Minibinder design against a bacterial transporter-associated domain

The target was a bacterial transporter-associated domain-containing protein, and the chain used may be a single domain of it.

Target sequence: MGDIADPGERPAIRTDAEGRVTVAGTVRLDELGEALGLVLEHEDVDTVSGLVIARLGRPPAVGDRITHEHVVLEVSAVRGRGVQEARVVHAPEPE

The site lay across strands and adjoining loops, and the starting design was a helical minibinder of 82 residues.

Starting sequence: SRLLARMALRIPYELYEEKKEEARKARSRRLTRRFYRAEDRFFELYNEVRRRGRITEEDLREFERILRDMERIVREAERLNQ

Here is the predicted structure of the unmutated complex.
């Protein structure tokens, strides 16, 4: 009862000891780009979920992958009709 | 040495991109999932070589094996599309 931590809350961008990155669907593209050390943007969408949906052209499902500007993302969780979480399968080396 | 590894990785990466584009035409979710497993293997090796800053003959042979697996998946997908 004295615990003030929100149950289930996770960092929006997580990097494990092996350097693997996962990201919440609500993360903005500029935030993810900054974390990866590259410029990541899209004319029409602002978030990871928006990007995935735009690239798929349909509602996302777990296991779906998209590639945008040499970044490969895989949907690891969905919520409603959007992406809850994605993992970074590959990102180009920062300049 | 990191420059040399990056230069050497360019050819496998370009071949992978060709296979990825061909695989996008697959209508089978089973073949798509198989391709994604090969993609995992590809980038695991790619990133390991990048981290080491050096590519070996064994690495090149493993890239060839992975790319051959991808080619087989693409050919199977093409047969199913006909």
């Amino acid at each position: 009862m004295g615990d003030i931590a929100d149950p289930g809350e996770r960092p929006a961008i997580r990097t494990d000891a092996e350097g693997r990155v996962t990201v919440a669907g609500t993360v903005r593209l500029d935030e993810l780009g900054e974390a990866l050390g590259l410029v990541l943007e899209h004319e029409d969408v602002d978030t990871v979920s928006g990007l995935v949906i735009a690239r798929l052209g349909r509602p996302p499902a777990v296991g779906d992958r998209i590639t945008h500007e040499h970044v490969v993302l895989e949907v690891s969780a969905v919520r409603g009709r959007g992406v809850q979480e994605a993992r970074v399968v590959h990102a180009p080396e920062p300049e | 040495s990191r420059l040399l590894a990056r230069m050497a990785l360019r050819i496998p990466y370009e071949l992978y991109e060709e296979k990825k584009e061909e695989a996008r035409k697959a209508r089978s979710r089973r073949l798509t999932r198989r391709f994604y497993r090969a993609e995992d293997r590809f980038f695991e090796l790619y990133n390991e070589v990048r981290r080491r800053g050096r590519i070996t003959e064994e690495d090149l042979r493993e890239f060839e094996r992975i790319l051959r697996d991808m080619e087989r998946i693409v050919r199977e997908a093409e047969r199913l599309n006909q």

On the binder's second helix, Y36 rested against target R65, E39 and D40 formed salt bridges with that arginine, and D40 also paired with target R87. Binder F43 and Y46 lay against target H90, and binder R50 against target E93. From the first helix, Y13 and E17 hydrogen-bonded to target H70, and R6 paired with target E93. All structures and binding outcomes here were computed, and none was measured. Each round applied one or two swaps to the best design so far, called the parent sequence.

Round 1. E39D was predicted to be strongly damaging. Binder E39 had formed a salt bridge with target R65, and the variant could not be placed reliably on the target. Aspartate keeps the charge but is one methylene shorter, so the bridge may have depended on glutamate's reach.

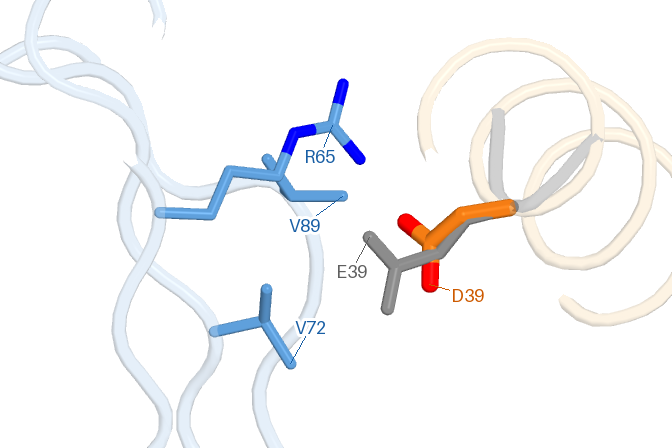
E39D on the parent's pose near target R65, V72 and V89, with the old side chain gray, the new one orange and target residues blue. Dashes in these pictures mark polar contacts in a single prediction; the description keeps to bonds found in a majority of the models.

Round 2. E17L+Y36D was expected to hurt binding badly, and no dependable complex emerged. Leucine cannot make the hydrogen bond from binder E17 to target H70, and aspartate lacks the ring that binder Y36 had laid against target R65. Either loss could have been responsible.

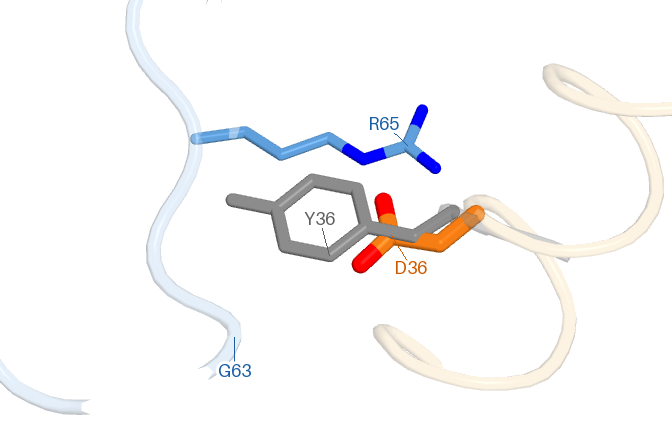
Y36D beside target G63 and R65.

Round 3. For D40E, the predicted effect was strongly negative. Binder D40 had bridged target R65 and R87, whereas the variant's position was uncertain. An extra methylene may have pushed the carboxylate out of register with the arginines. As at position 39, keeping the charge was not enough.

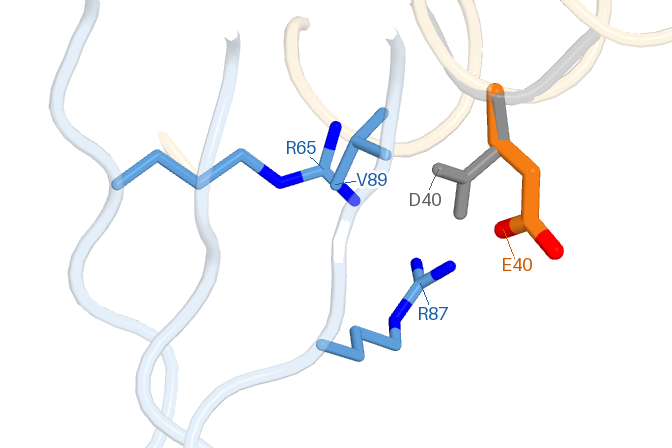
D40E overlaid on the parent's pose, with target R65, R87 and V89.

Round 4. E17K+D40R was far less likely to bind, by the model, and had no well-defined pose. Both swaps reversed a charge, one facing target H70 and the other facing target R65 and R87. Repulsion among three arginines was a plausible cause, although neither swap was tested alone.

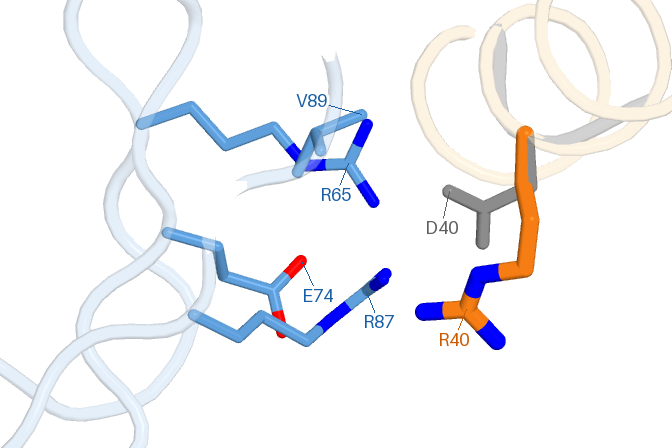
D40R on the parent's pose, among target R65, E74, R87 and V89.

Round 5. E39L+F43M was predicted to be very damaging. Leucine removed an acid that had paired with target R65, while methionine put a flexible chain where a flat ring had met target H90. The complex became uncertain, and the cost could not be divided between the swaps.

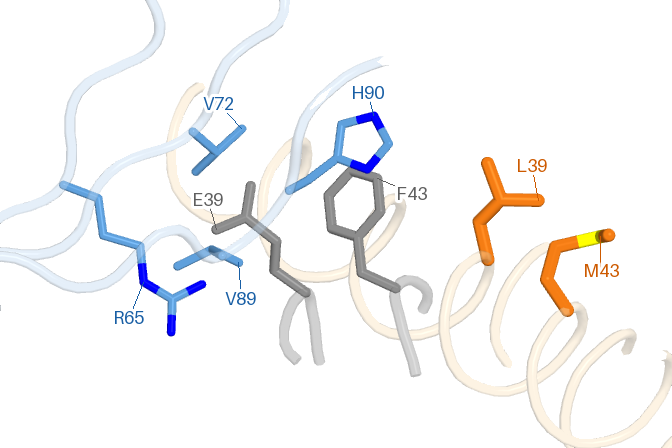
E39L+F43M on the parent's pose, with target R65, V72, V89 and H90.

Round 6. Y13H had a large negative predicted effect. Binder Y13 had hydrogen-bonded to target H70, and the variant gave no trustworthy placement. Histidine can also form hydrogen bonds, but it is shorter than tyrosine and may have failed to span the gap.

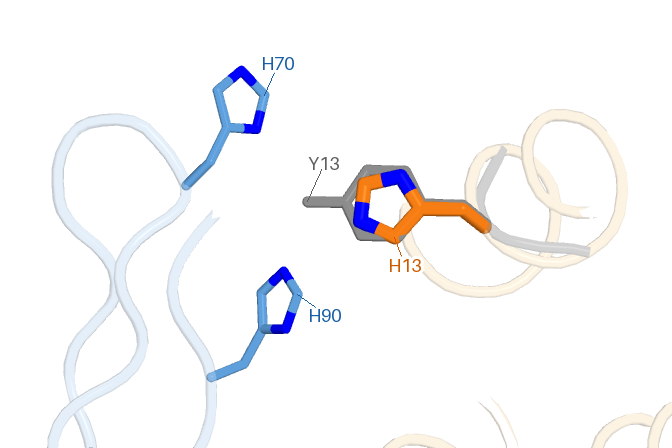
Y13H superimposed on the parent's pose near target H70 and H90.

Round 7. Y36Q was expected to hurt. The glutamine still lay against target R65 and added a hydrogen bond to the backbone of target G63, while binder R50 gained a salt bridge with target E93. These additions did not make a better design, perhaps because a flexible amide covers arginine's flat guanidinium group less well than tyrosine does.

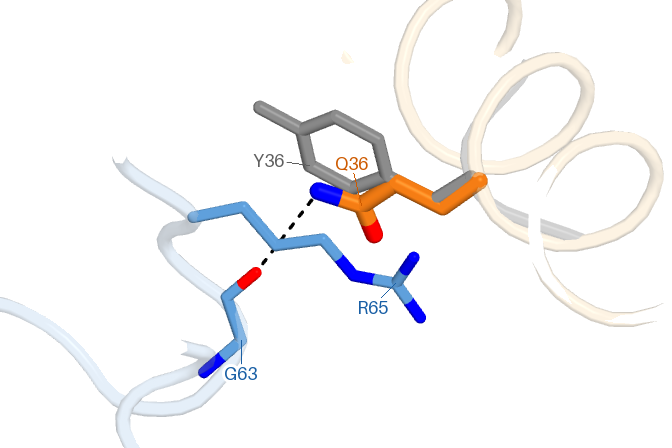
Y36Q next to target G63 and R65.

Round 8. Y13L+R29K made binding much less likely, by the model, and left the binder's placement unresolved. Leucine lacks the hydroxyl that binder Y13 could offer target H70, whereas binder R29 had made no consistent target contact. The lost hydrogen bond was the more visible change, but the pair could not establish it as the cause.

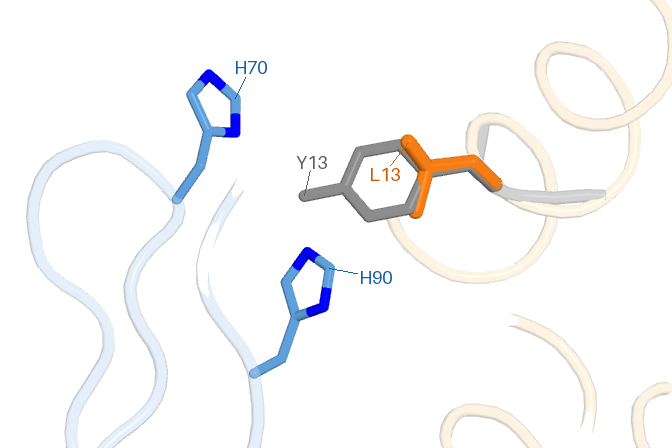
Y13L on the parent's pose, facing target H70 and H90.

Round 9. R29K alone was predicted to be severely damaging. No reliable complex formed in the model, although the swap preserved the charge of a residue with no lasting hold on the target. The contacts did not explain this result, which also meant that the previous loss could not be assigned to Y13L.

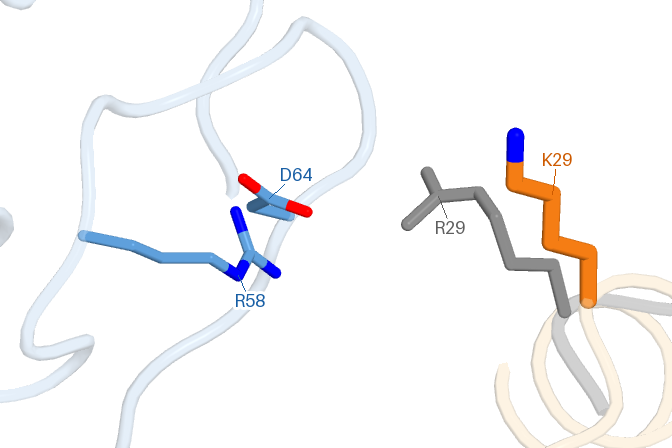
R29K overlaid on the parent's pose, with target R58 and D64.

Round 10. The predicted effect of P12A+E17R was strongly negative, with no settled pose. Binder P12 had lacked a regular target partner, but replacing a proline can alter the path of a helix. Arginine also put a long, positive side chain where binder E17 had hydrogen-bonded to target H70. Either change might have disturbed the fit.

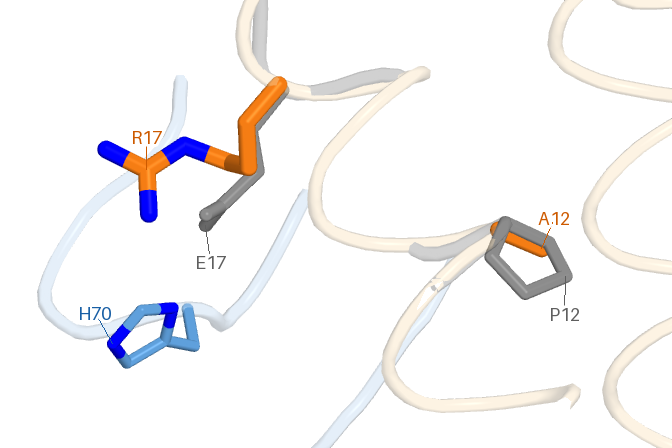
P12A+E17R on the parent's pose, with target H70.

Round 11. Y36W was expected to hurt greatly. Binder Y36 had rested on target R65, and the tryptophan variant could not be positioned with confidence. Tryptophan often stacks well with arginine, so its greater bulk may have been the difficulty here.

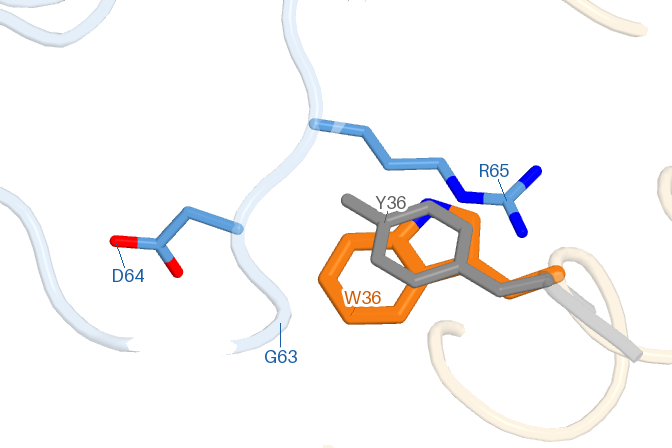
Y36W beside target G63, D64 and R65.

Round 12. With R50Y, the design was far less likely to bind, by the model. Binder R50 had leaned against target E93, and the variant had no convincing pose. A rigid aromatic ring may have suited this acidic loop less than a flexible polar chain.

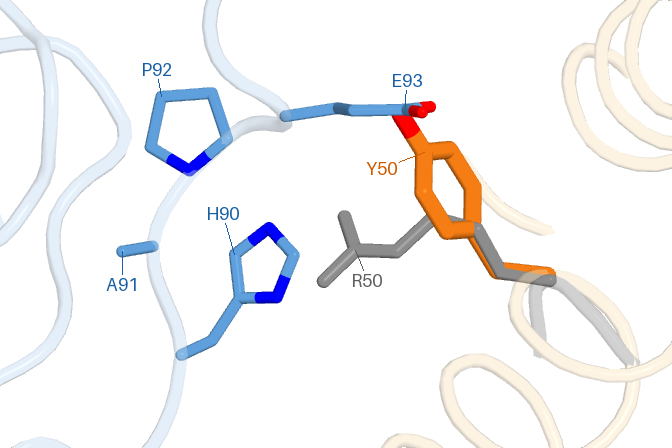
R50Y on the parent's pose, alongside target H90, A91, P92 and E93.

Round 13. R29Y+Y36H was predicted to be damaging. Binder H36 retained the contact with target R65, position 29 still had no persistent partner, and binder R6 gained a salt bridge with target E95. These contacts offered no clear reason for the decline, and the starting design remained the parent sequence.

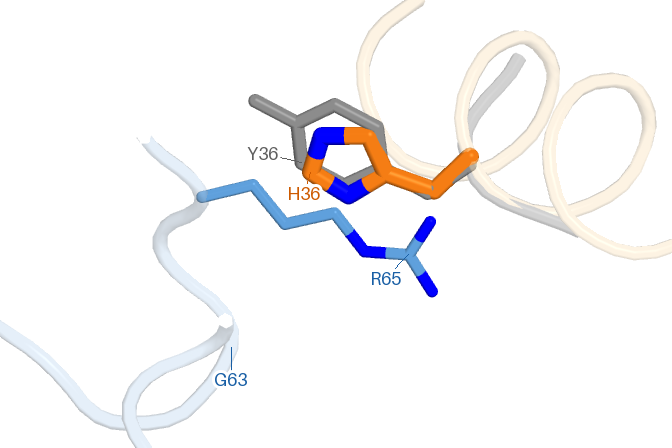
Y36H with target G63 and R65.

Round 14. K20A+R50Q was predicted to be advantageous, and both swaps entered the parent sequence. Binder K20 had only grazed target T67, and alanine made no regular contact. Binder Q50 hydrogen-bonded to the backbone of target E93, where arginine had simply rested against that residue. The pose shifted: binder Y13 now lay against target T67 and H70 and exchanged its earlier H70 hydrogen bond for one to the backbone. Binder E17 lost its bond to target H70, and binder D40 its bridge to target R87. The gain may have come from this reseating, but neither swap could be credited alone.

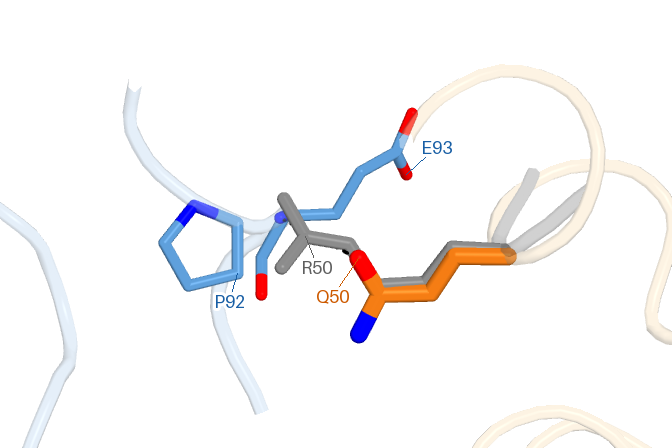
R50Q near target P92 and E93, with the old binder laid onto the new pose.

Round 15. N47F+R51H had a strongly negative predicted effect against the new parent sequence. Binder N47 had brushed target A91 and P92, and binder R51 had just reached target E93. The variant's placement was unreliable, possibly because rings fitted poorly beside this loop, though the swaps were not separated.

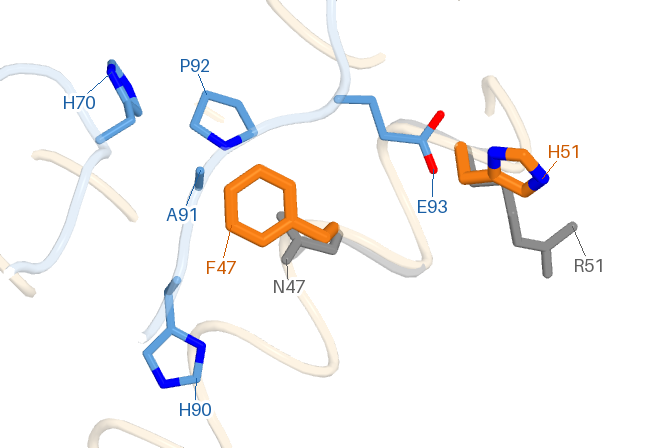
N47F+R51H on the parent's pose, with target H70, H90, A91, P92 and E93.

Round 16. Y36H was expected to help greatly and was carried forward. In the shifted pose, binder Y36 had lain against target R65 and hydrogen-bonded to the backbones of target G63 and R65. Histidine kept only the packing, so the contacts alone did not explain the gain, although a smaller ring may have seated more comfortably. The same swap had been part of a loss in round 13, where either R29Y or the absence of K20A+R50Q could have made the difference.

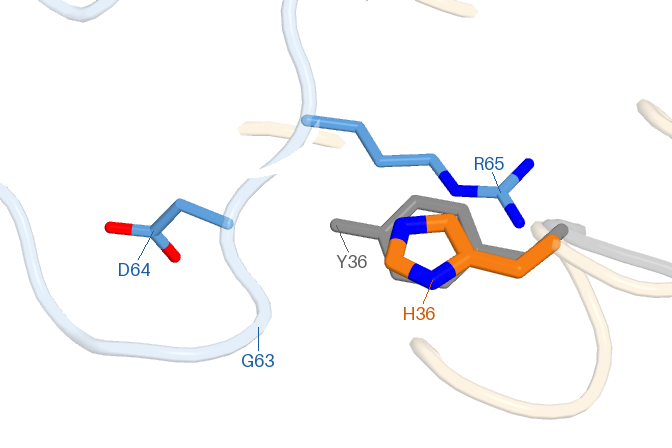
Y36H beside target G63, D64 and R65.

Round 17. For R51M, the predicted effect was negative, and the parent sequence was retained. Methionine made fuller contact with target E93 than binder R51 had, but it removed a positive charge near an acidic loop. That attraction may have been worth more than the added packing.

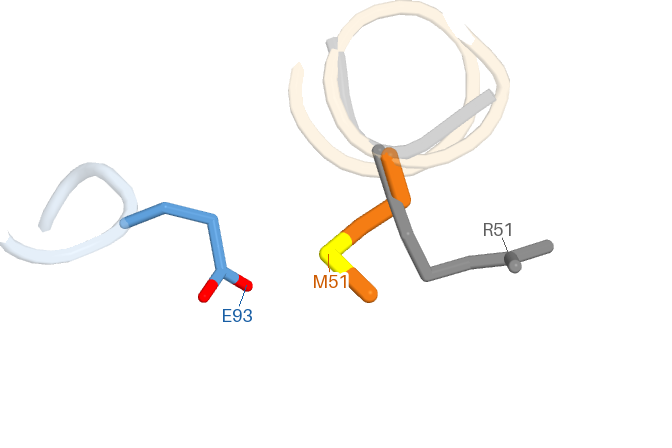
R51M next to target E93.

The best design was K20A+Y36H+R50Q, which had a confidently modelled interface and was predicted to be far more likely to bind than the start.

Final sequence: SRLLARMALRIPYELYEEKAEEARKARSRRLTRRFHRAEDRFFELYNEVQRRGRITEEDLREFERILRDMERIVREAERLNQ

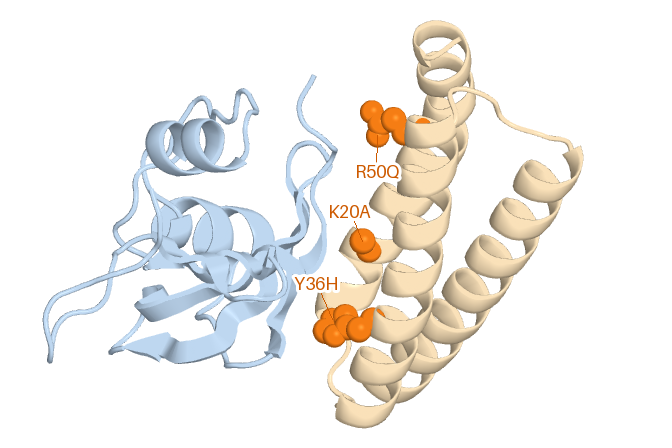
The whole final complex, with the target pale blue, the binder pale orange and the side chains changed by K20A+Y36H+R50Q as orange spheres.

The predictions favored surrounding target R65 with a compact ring and two acids: binder H36 for packing, and E39 and D40 for salt bridges. Histidine's advantage appeared with A20 and Q50 already present and R29 retained. Binder D40 also hydrogen-bonded to target H90.

Aromatic side chains carried much of the remaining modelled interface. Binder F43 covered target V72 and H90, while three tyrosines combined packing with hydrogen bonds: Y13 and Y46 at target H70, and Y16 at target T67. Binder R6 paired with target E95, and binder E17 with target R55. Binder R24 met target R58 and I66, despite lying near the like charge of target R55. Of these residues, only Y13 was swapped alone, so the need for the others was inferred mainly from the structure.

On the starting design, the predictions disfavored changing the length of either acid at binder positions 39 and 40, histidine at 13, glutamine or tryptophan at 36, tyrosine at 50 and, for unexplained reasons, lysine at 29. Later they disfavored the paired rings at 47 and 51, and methionine at 51. Beside the target's acidic loop, they favored flexible polar side chains, with glutamine at binder position 50 and arginine at 51.